Mutating an antibody Fv against a DUF3781 domain-containing protein

The target is a DUF3781 domain-containing protein from Lactobacillaceae: MPANPELLASIKNQVCYTDLVYQRVNKKLKVDFSRSEIEKLVQDILSDDQTTVEKQGKNYYVSGLAYSTRLTINSFNFRLIAADRL

The starting Fv, with each chain numbered sequentially: VH: QVQLQQSGPRLVRPSQTLSLTCAISGDSVSSKSAAWSWIRQSPSRGLEWLGRTYYGAEWKDDYAVSVKSRITVNPDTSRNQFTLQLNSVTPEDTALYYCARERRTDSLLGLYIDYWGQGTLVTVSS VL: QSALTQPASVSGSPGQSITISCTGTSSDGASINFVSWYQQHPDKAPKVLLYEVSKRPSGVSSRFSGSKSGNTASLTISGLQAEDQADYHCSSGGLFKPTVFGGGTKLTVL

Predicted complex (target, then binder):
Amino acid sequence: MPANPELLASIKNQVCYTDLVYQRVNKKLKVDFSRSEIEKLVQDILSDDQTTVEKQGKNYYVSGLAYSTRLTINSFNFRLIAADRL
Amino acid sequence: QVQLQQSGPRLVRPSQTLSLTCAISGDSVSSKSAAWSWIRQSPSRGLEWLGRTYYGAEWKDDYAVSVKSRITVNPDTSRNQFTLQLNSVTPEDTALYYCARERRTDSLLGLYIDYWGQGTLVTVSS
Amino acid sequence: QSALTQPASVSGSPGQSITISCTGTSSDGASINFVSWYQQHPDKAPKVLLYEVSKRPSGVSSRFSGSKSGNTASLTISGLQAEDQADYHCSSGGLFKPTVFGGGTKLTVL
Repeated sequence: MPANPELLASIKNQVCYTDLVYQRVNKKLKVDFSRSEIEKLVQDILSDDQTTVEKQGKNYYVSGLAYSTRLTINSFNFRLIAADRL
Repeated sequence: QVQLQQSGPRLVRPSQTLSLTCAISGDSVSSKSAAWSWIRQSPSRGLEWLGRTYYGAEWKDDYAVSVKSRITVNPDTSRNQFTLQLNSVTPEDTALYYCARERRTDSLLGLYIDYWGQGTLVTVSS
Repeated sequence: QSALTQPASVSGSPGQSITISCTGTSSDGASINFVSWYQQHPDKAPKVLLYEVSKRPSGVSSRFSGSKSGNTASLTISGLQAEDQADYHCSSGGLFKPTVFGGGTKLTVL
């Protein structure tokens, strides 16, 4: 039962990446993924029906329970800020 | 062709450490596409995953909650093998032990087991 | 409790199709998206049949297929044969989660 599927779909269509975020994602998750692999992970989390989203301050906090991963995404420009293990 | 060859003692006394070795041929223990795990099987508990070690940006391990306080899985890159150490064993640790290779799925975060070792029946008894 | 629930046994006659279920719980966060299936004959190590719900490794018969609905993954064996008599295990695993197994299902071919 997804929380706010329209918001998740909007985030999925708009999420974007700075050059430095890929390094940050790899460091925070302790993996060595390519840029395309990171983008696929983000898209898969945003598409999963167990994923929830909450806005706090400037950011969306996306909880991908099936992936044990939380995404932090800026709510104004949709830049991926961080990925953390749940 | 990947092969996993197990070795180690088949009888361990209670309170001692169970140690098993899994030698790898046809792949590297440091492969970034694989994780190396131990699983055991008993009539009462079925298949029970114990833990894994794998190399990403650094060496990592994950352990089942039930054994987390007693288990270590160690890679050995120079011998291309990995080991299981399970401390303070009791008769409840009697089981058929398998080493295994876990592979990443196309989704990146999923894992499945594509190769299993031959199995080692370990008995914990006085 | 186990994060993956399988029936203890199923049976079928040669030529029939049978289905084995594997149900996760949403509270444990078990991911049905990453379910794999293993066949185990007596006194042998398990062998992978399917991964990521429905993907079949090279060399595995197309008689084995997989699907999911909700929190349940299913293994279907069509055209049942005597050699299909074995134990079947579902599993879910990932880089950030411990791997878990279902309790196993004994398939009897009558």

All structures and effects described here are model predictions, and none has been checked by experiment.

What does light-chain Asn33→Gly, in CDR-L1, do to the starting design? It is predicted to stabilize the complex, and this candidate becomes the reference, the best design so far and the basis for further mutations. Asn33 hydrogen-bonds to target Asp48, whereas glycine only grazes target Gln50 and Ala66. Light-chain Ser31, however, trades its contact with Ala66 for one with target Leu65 and a hydrogen bond to Gln50, and heavy-chain Leu108 reaches target Leu41. Removing the side chain may let the interface settle more favorably.

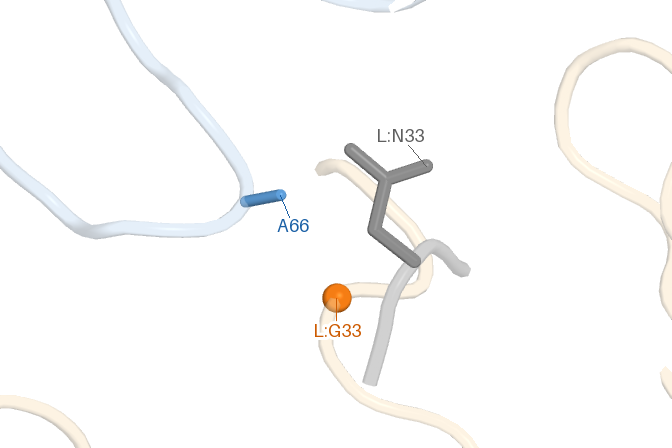
Light-chain Asn33→Gly near target Ala66, with the old binder laid onto the new pose, the old side chain in gray, the new residue in orange and the target in blue. Only one of the repeated predictions is pictured each time, with dashes for its possible hydrogen bonds; the description keeps to bonds found in a majority of the models.

How does light-chain Phe34→Trp fare? This mutation is predicted to diminish binding, so Phe34 stays. The phenyl ring rests against target Tyr67, while the tryptophan candidate cannot be placed reliably. The larger indole may not fit, though there are no dependable new contacts to confirm that.

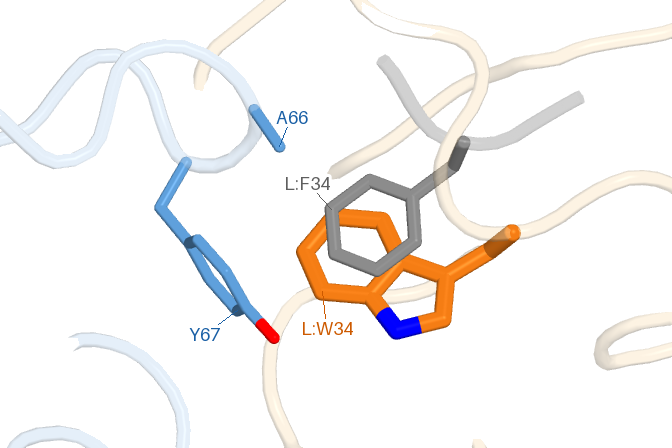
Light-chain Phe34→Trp beside target Ala66 and Tyr67.

What follows from heavy-chain Tyr54→Arg + light-chain Phe96→Thr? Predicted binding is essentially unchanged, and neither mutation is kept. Tyr54 only brushes target Arg85, whereas Arg54 hydrogen-bonds to the backbone of target Lys30. Thr96 retains the ring's contacts with target Leu29 and Arg85, loses target Val31 and hydrogen-bonds to the backbone of target Tyr67.

Elsewhere, target Asp32 switches its salt bridge from heavy-chain Lys32 to heavy-chain Lys60 and gains a hydrogen bond to the backbone of heavy-chain Ala57. Heavy-chain Asp62 also pairs with target Arg85. Gains and losses seem to cancel, and the two mutations cannot be judged separately.

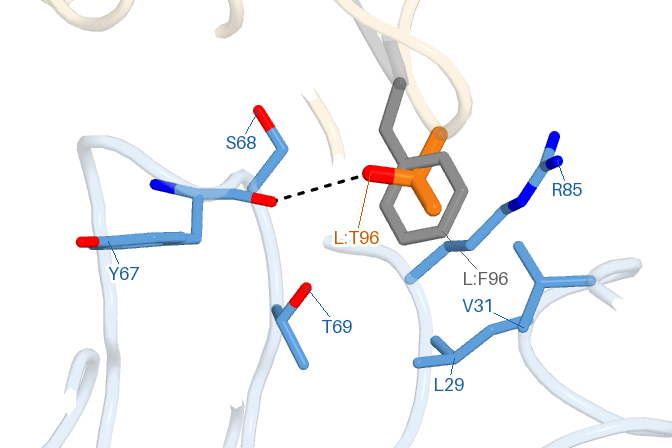
Light-chain Phe96→Thr among target Leu29, Val31, Tyr67 and Arg85.

What is the effect of heavy-chain Ser107→Asp, in CDR-H3? It is predicted to destabilize the complex severely and is dropped. Serine sits at the edge of contact with target Lys40 and Tyr67, and aspartate yields no trustworthy arrangement. A nearby lysine might seem to welcome an acid, but target Asp44 is also in the vicinity. Repulsion or the cost of stripping water from a carboxylate could be responsible.

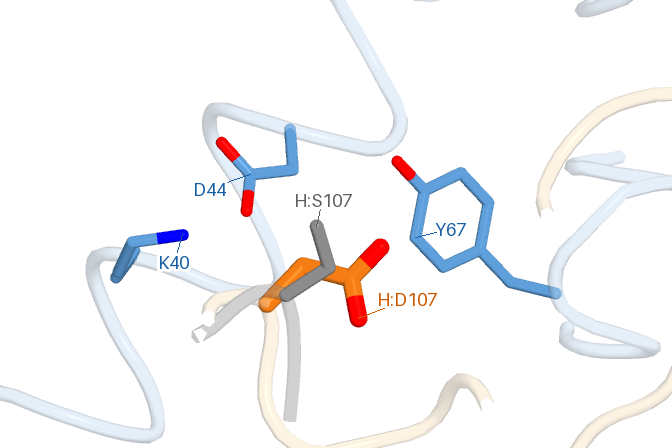
Heavy-chain Ser107→Asp with target Lys40, Asp44 and Tyr67.

And heavy-chain Leu108→Asn, one position along? The mutation is predicted to diminish binding sharply, so the reference stands. Leucine lies against target Phe33, Glu37 and Leu41, while the asparagine candidate has no reliable binding geometry. Asparagine is similar in size but polar, and its amide probably makes a poor partner for the nonpolar side chains of this patch.

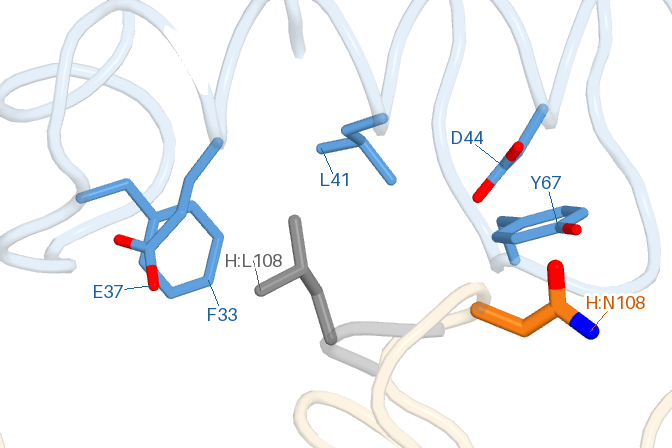
Heavy-chain Leu108→Asn, laid onto the earlier design's pose, near target Phe33, Glu37 and Leu41.

How does heavy-chain Leu108→Ile + light-chain Lys97→Ala compare with the reference? The pair is predicted to boost binding, and both mutations are carried forward. Isoleucine keeps leucine's contacts with target Phe33, Glu37 and Leu41 and adds target Lys40. In CDR-L3, Lys97 leans on target Ser68, whereas alanine only skims Ser68 and target Arg85.

Heavy-chain Asp62 gains a salt bridge to that arginine, and the backbone of light-chain Ile32 hydrogen-bonds to target Gln50. A closer fit to the target helix and less positive charge near Arg85 are both plausible causes, which this candidate cannot separate.

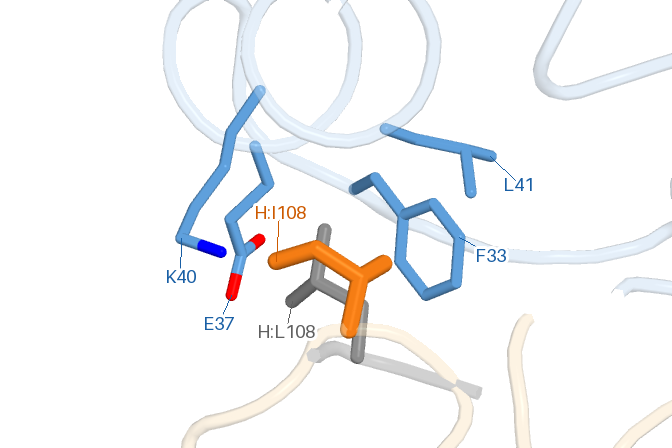
Heavy-chain Leu108→Ile with target Phe33, Glu37, Lys40 and Leu41.

What does adding a hydroxyl through light-chain Phe34→Tyr do? It is predicted to destabilize the complex, and phenylalanine is retained. Both rings lie against target Tyr67, so the contacts do not explain the difference. One possibility is that the hydroxyl loses access to water without finding a partner.

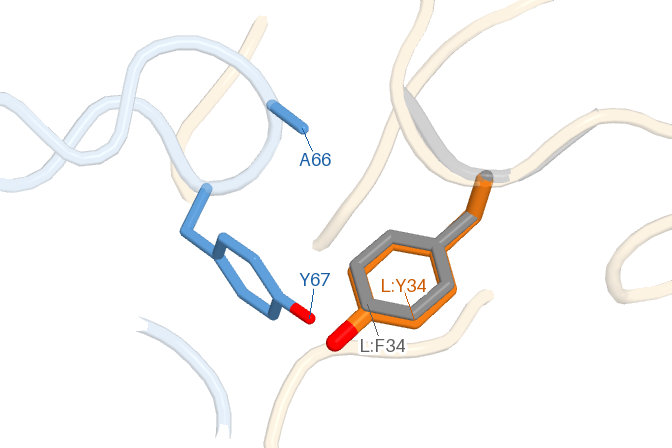
Light-chain Phe34→Tyr beside target Ala66 and Tyr67.

What comes of heavy-chain Gly56→Ala, in CDR-H2? The predicted stability of the complex is about the same, so the reference keeps glycine. Gly56 makes only glancing contact with target Lys30, while alanine's methyl group meets target Val31. The backbone hydrogen bond between light-chain Phe96 and target Arg85 is lost, which may offset this small nonpolar gain.

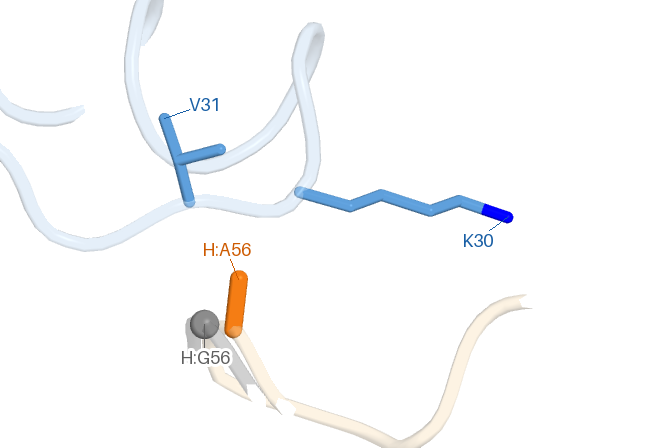
Heavy-chain Gly56→Ala near target Lys30 and Val31.

How does the complex respond to light-chain Phe34→Val? The mutation is predicted to destabilize it greatly and is discarded. Valine gives up the ring's contact with target Tyr67 and finds no lasting replacement. Salt bridges appear from heavy-chain Arg104 to target Glu37 and from light-chain Lys68 to target Asp48, along with a backbone hydrogen bond from light-chain Gly70 to target Asp49. These polar links apparently cannot make up for the aromatic contact.

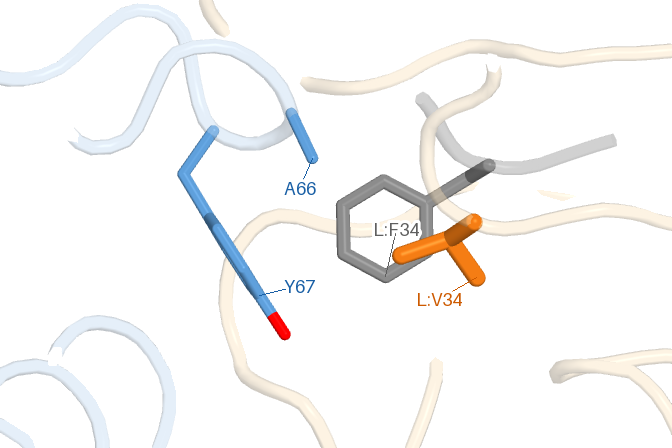
Light-chain Phe34→Val beside target Ala66 and Tyr67.

What about heavy-chain Gly56→Leu? It is predicted to boost binding, making this candidate the new reference. In place of glycine's faint contact with target Lys30, leucine settles against target Val31, and nothing is lost elsewhere. Alanine reaches the same valine without benefit, so leucine's advantage may lie in covering more nonpolar surface while preserving the surrounding contacts.

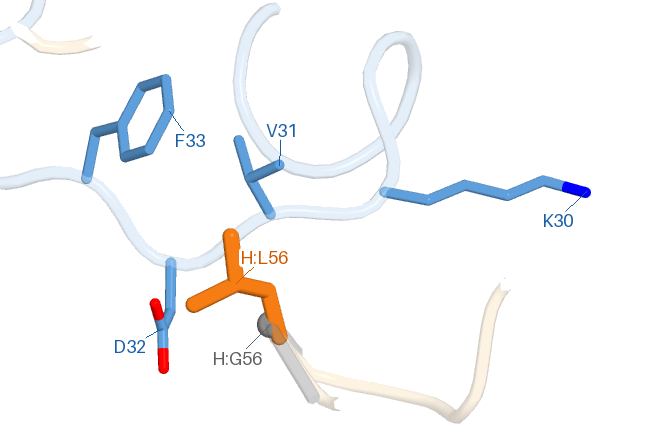
Heavy-chain Gly56→Leu along target Lys30, Val31, Asp32 and Phe33.

What happens when heavy-chain Ile108→Leu restores the original residue? The reversal is predicted to diminish binding, so isoleucine remains. Leucine still meets target Phe33, Glu37 and Leu41 but no longer engages target Lys40. Because light-chain Ala97 is held constant, this comparison shows that isoleucine contributes in its own right, probably through its shape. The contribution of Ala97 remains unknown.

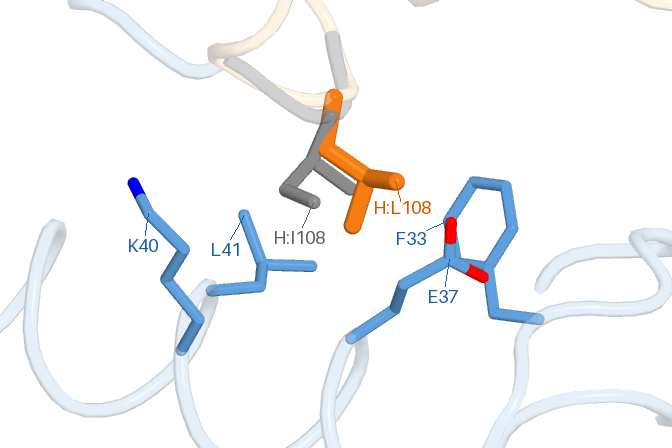
Heavy-chain Ile108→Leu with target Phe33, Glu37, Lys40 and Leu41.

Where does heavy-chain Leu56→Ser + heavy-chain Ala57→Ser lead? The pair is predicted to destabilize the complex and is not adopted. Leu56 and Ala57 both rest on target Val31. Ser56 merely skirts target Lys30, Val31 and Asp32, and Ser57 hardly reaches Asp32. Small polar side chains presumably cover the valine poorly, although the loss cannot be assigned to either mutation alone.

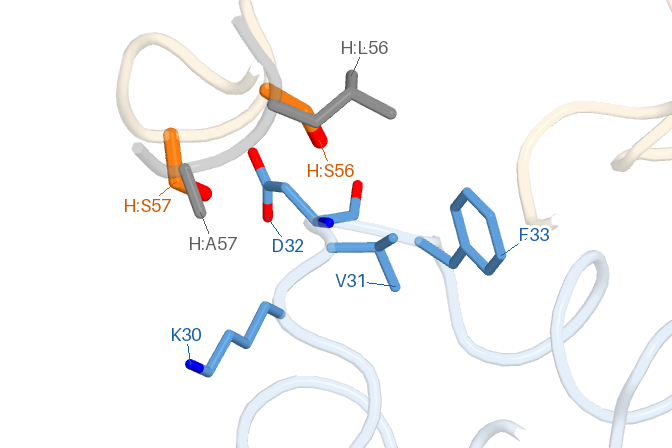
Heavy-chain Leu56→Ser + Ala57→Ser along target Lys30, Val31, Asp32 and Phe33.

How does heavy-chain Ile108→Val turn out? Predicted binding holds roughly level, and the reference keeps isoleucine. Valine preserves the contacts with target Phe33, Glu37, Lys40 and Leu41, while light-chain Ser31 picks up a packing contact with target Gln50. Unlike leucine, valine and isoleucine both branch at the beta carbon, which suggests that branching matters more here than length.

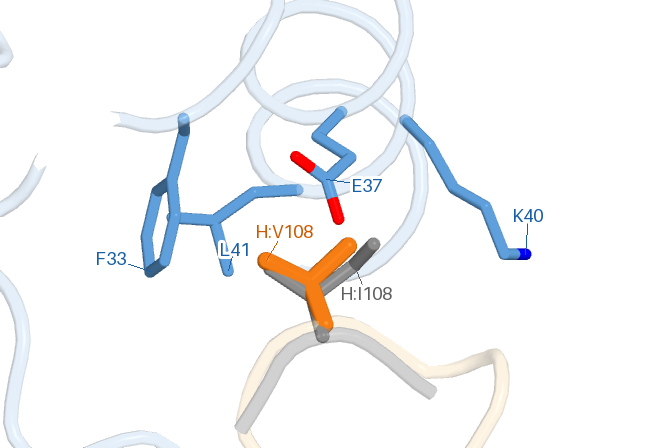
Heavy-chain Ile108→Val with target Phe33, Glu37, Lys40 and Leu41.

What does heavy-chain Leu56→Phe bring? It is predicted to diminish binding, so Leu56 is retained. The ring loses leucine's hold on target Val31 and only brushes target Lys30, and the salt bridge between heavy-chain Asp62 and target Arg85 disappears. Being hydrophobic seems insufficient here if the side chain cannot fit against the valine.

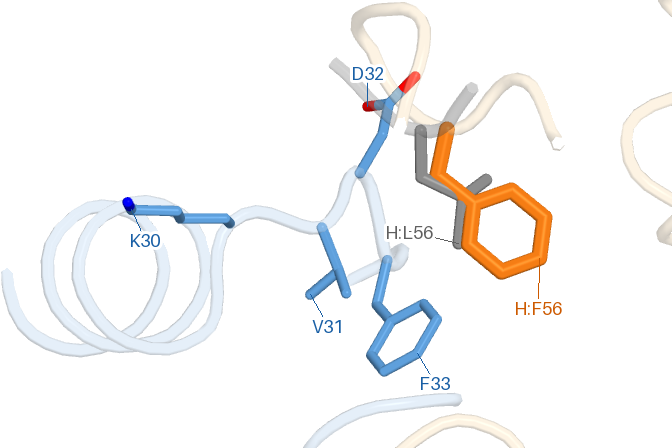
Heavy-chain Leu56→Phe along target Lys30, Val31, Asp32 and Phe33.

What is the result of heavy-chain Lys60→Thr, also in CDR-H2? This mutation is predicted to stabilize the complex and joins the reference. Lysine hydrogen-bonds to the backbone of target Leu29 and lies along target Lys30, whereas threonine has only marginal contact with Lys30 and target Arg85. Lost contacts alone do not explain a gain. Charge may do so: Lys60 sits close to Arg85 in the starting design, and a short neutral residue could ease repulsion from both basic target residues.

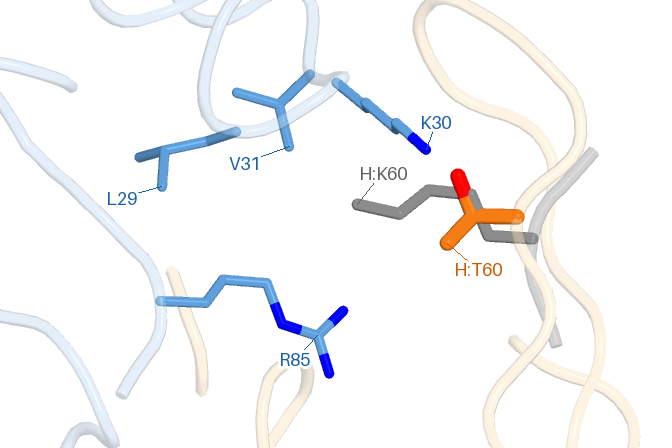
Heavy-chain Lys60→Thr near target Leu29, Lys30, Val31 and Arg85.

How does light-chain Phe96→Tyr fare? It is predicted to diminish binding drastically, and Phe96 stays. Tyrosine keeps the contacts with target Leu29 and Arg85, including the backbone hydrogen bond to Arg85, and adds a hydrogen bond to the Leu29 backbone, but it loses target Val31. Heavy-chain Glu58 gains a salt bridge to target Lys30, and light-chain Ser31 a hydrogen bond to target Gln50.

The contacts do not readily explain so large a drop, since the earlier Thr96 candidate also loses Val31 yet holds level, albeit with a second mutation. Fitting the hydroxyl onto a full-sized ring may carry a steric or desolvation cost.

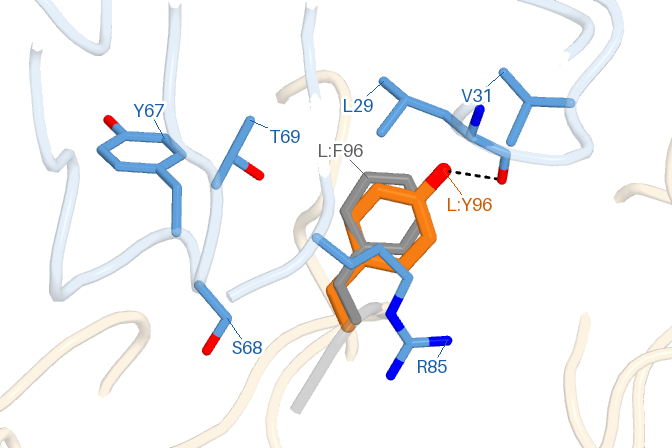
Light-chain Phe96→Tyr among target Leu29, Val31, Tyr67 and Arg85.

The best design overall combines heavy-chain Gly56→Leu + Lys60→Thr + Leu108→Ile with light-chain Asn33→Gly + Lys97→Ala. Together these mutations are predicted to boost binding greatly over the start, and the interface is modelled with confidence.

Its sequence is: VH: QVQLQQSGPRLVRPSQTLSLTCAISGDSVSSKSAAWSWIRQSPSRGLEWLGRTYYLAEWTDDYAVSVKSRITVNPDTSRNQFTLQLNSVTPEDTALYYCARERRTDSILGLYIDYWGQGTLVTVSS VL: QSALTQPASVSGSPGQSITISCTGTSSDGASIGFVSWYQQHPDKAPKVLLYEVSKRPSGVSSRFSGSKSGNTASLTISGLQAEDQADYHCSSGGLFAPTVFGGGTKLTVL

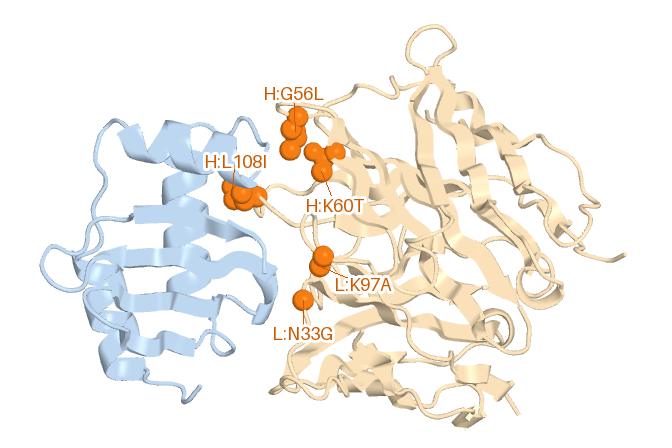
The whole final complex, with the target in pale blue, the binder in pale orange and the side chains that differ from the start as orange spheres.

The predictions favor well-fitted nonpolar side chains against this target. Heavy-chain position 108 does best with isoleucine or valine against target Phe33, Glu37, Lys40 and Leu41, while the unmutated heavy-chain Leu109 covers target Phe33, Leu41 and Tyr67. Heavy-chain Leu56 and Ala57 suit target Val31. Phenylalanine is favored at light-chain position 34, against target Tyr67, and over tyrosine at light-chain position 96, against target Leu29, Val31 and Arg85.

Around these contacts, the favored design has small neutral residues at light-chain position 33 and heavy-chain position 60. It forms salt bridges from heavy-chain Lys32 and Asp62 to target Asp32 and Arg85, respectively, and a backbone hydrogen bond from light-chain Ile32 to target Gln50. In the heavy chain, the predictions argue against aspartate at 107, asparagine at 108, lysine at 60, phenylalanine at 56 and paired serines at 56 and 57. In the light chain, they disfavor enlarging or removing the ring at 34 and adding a hydroxyl to the ring at either 34 or 96.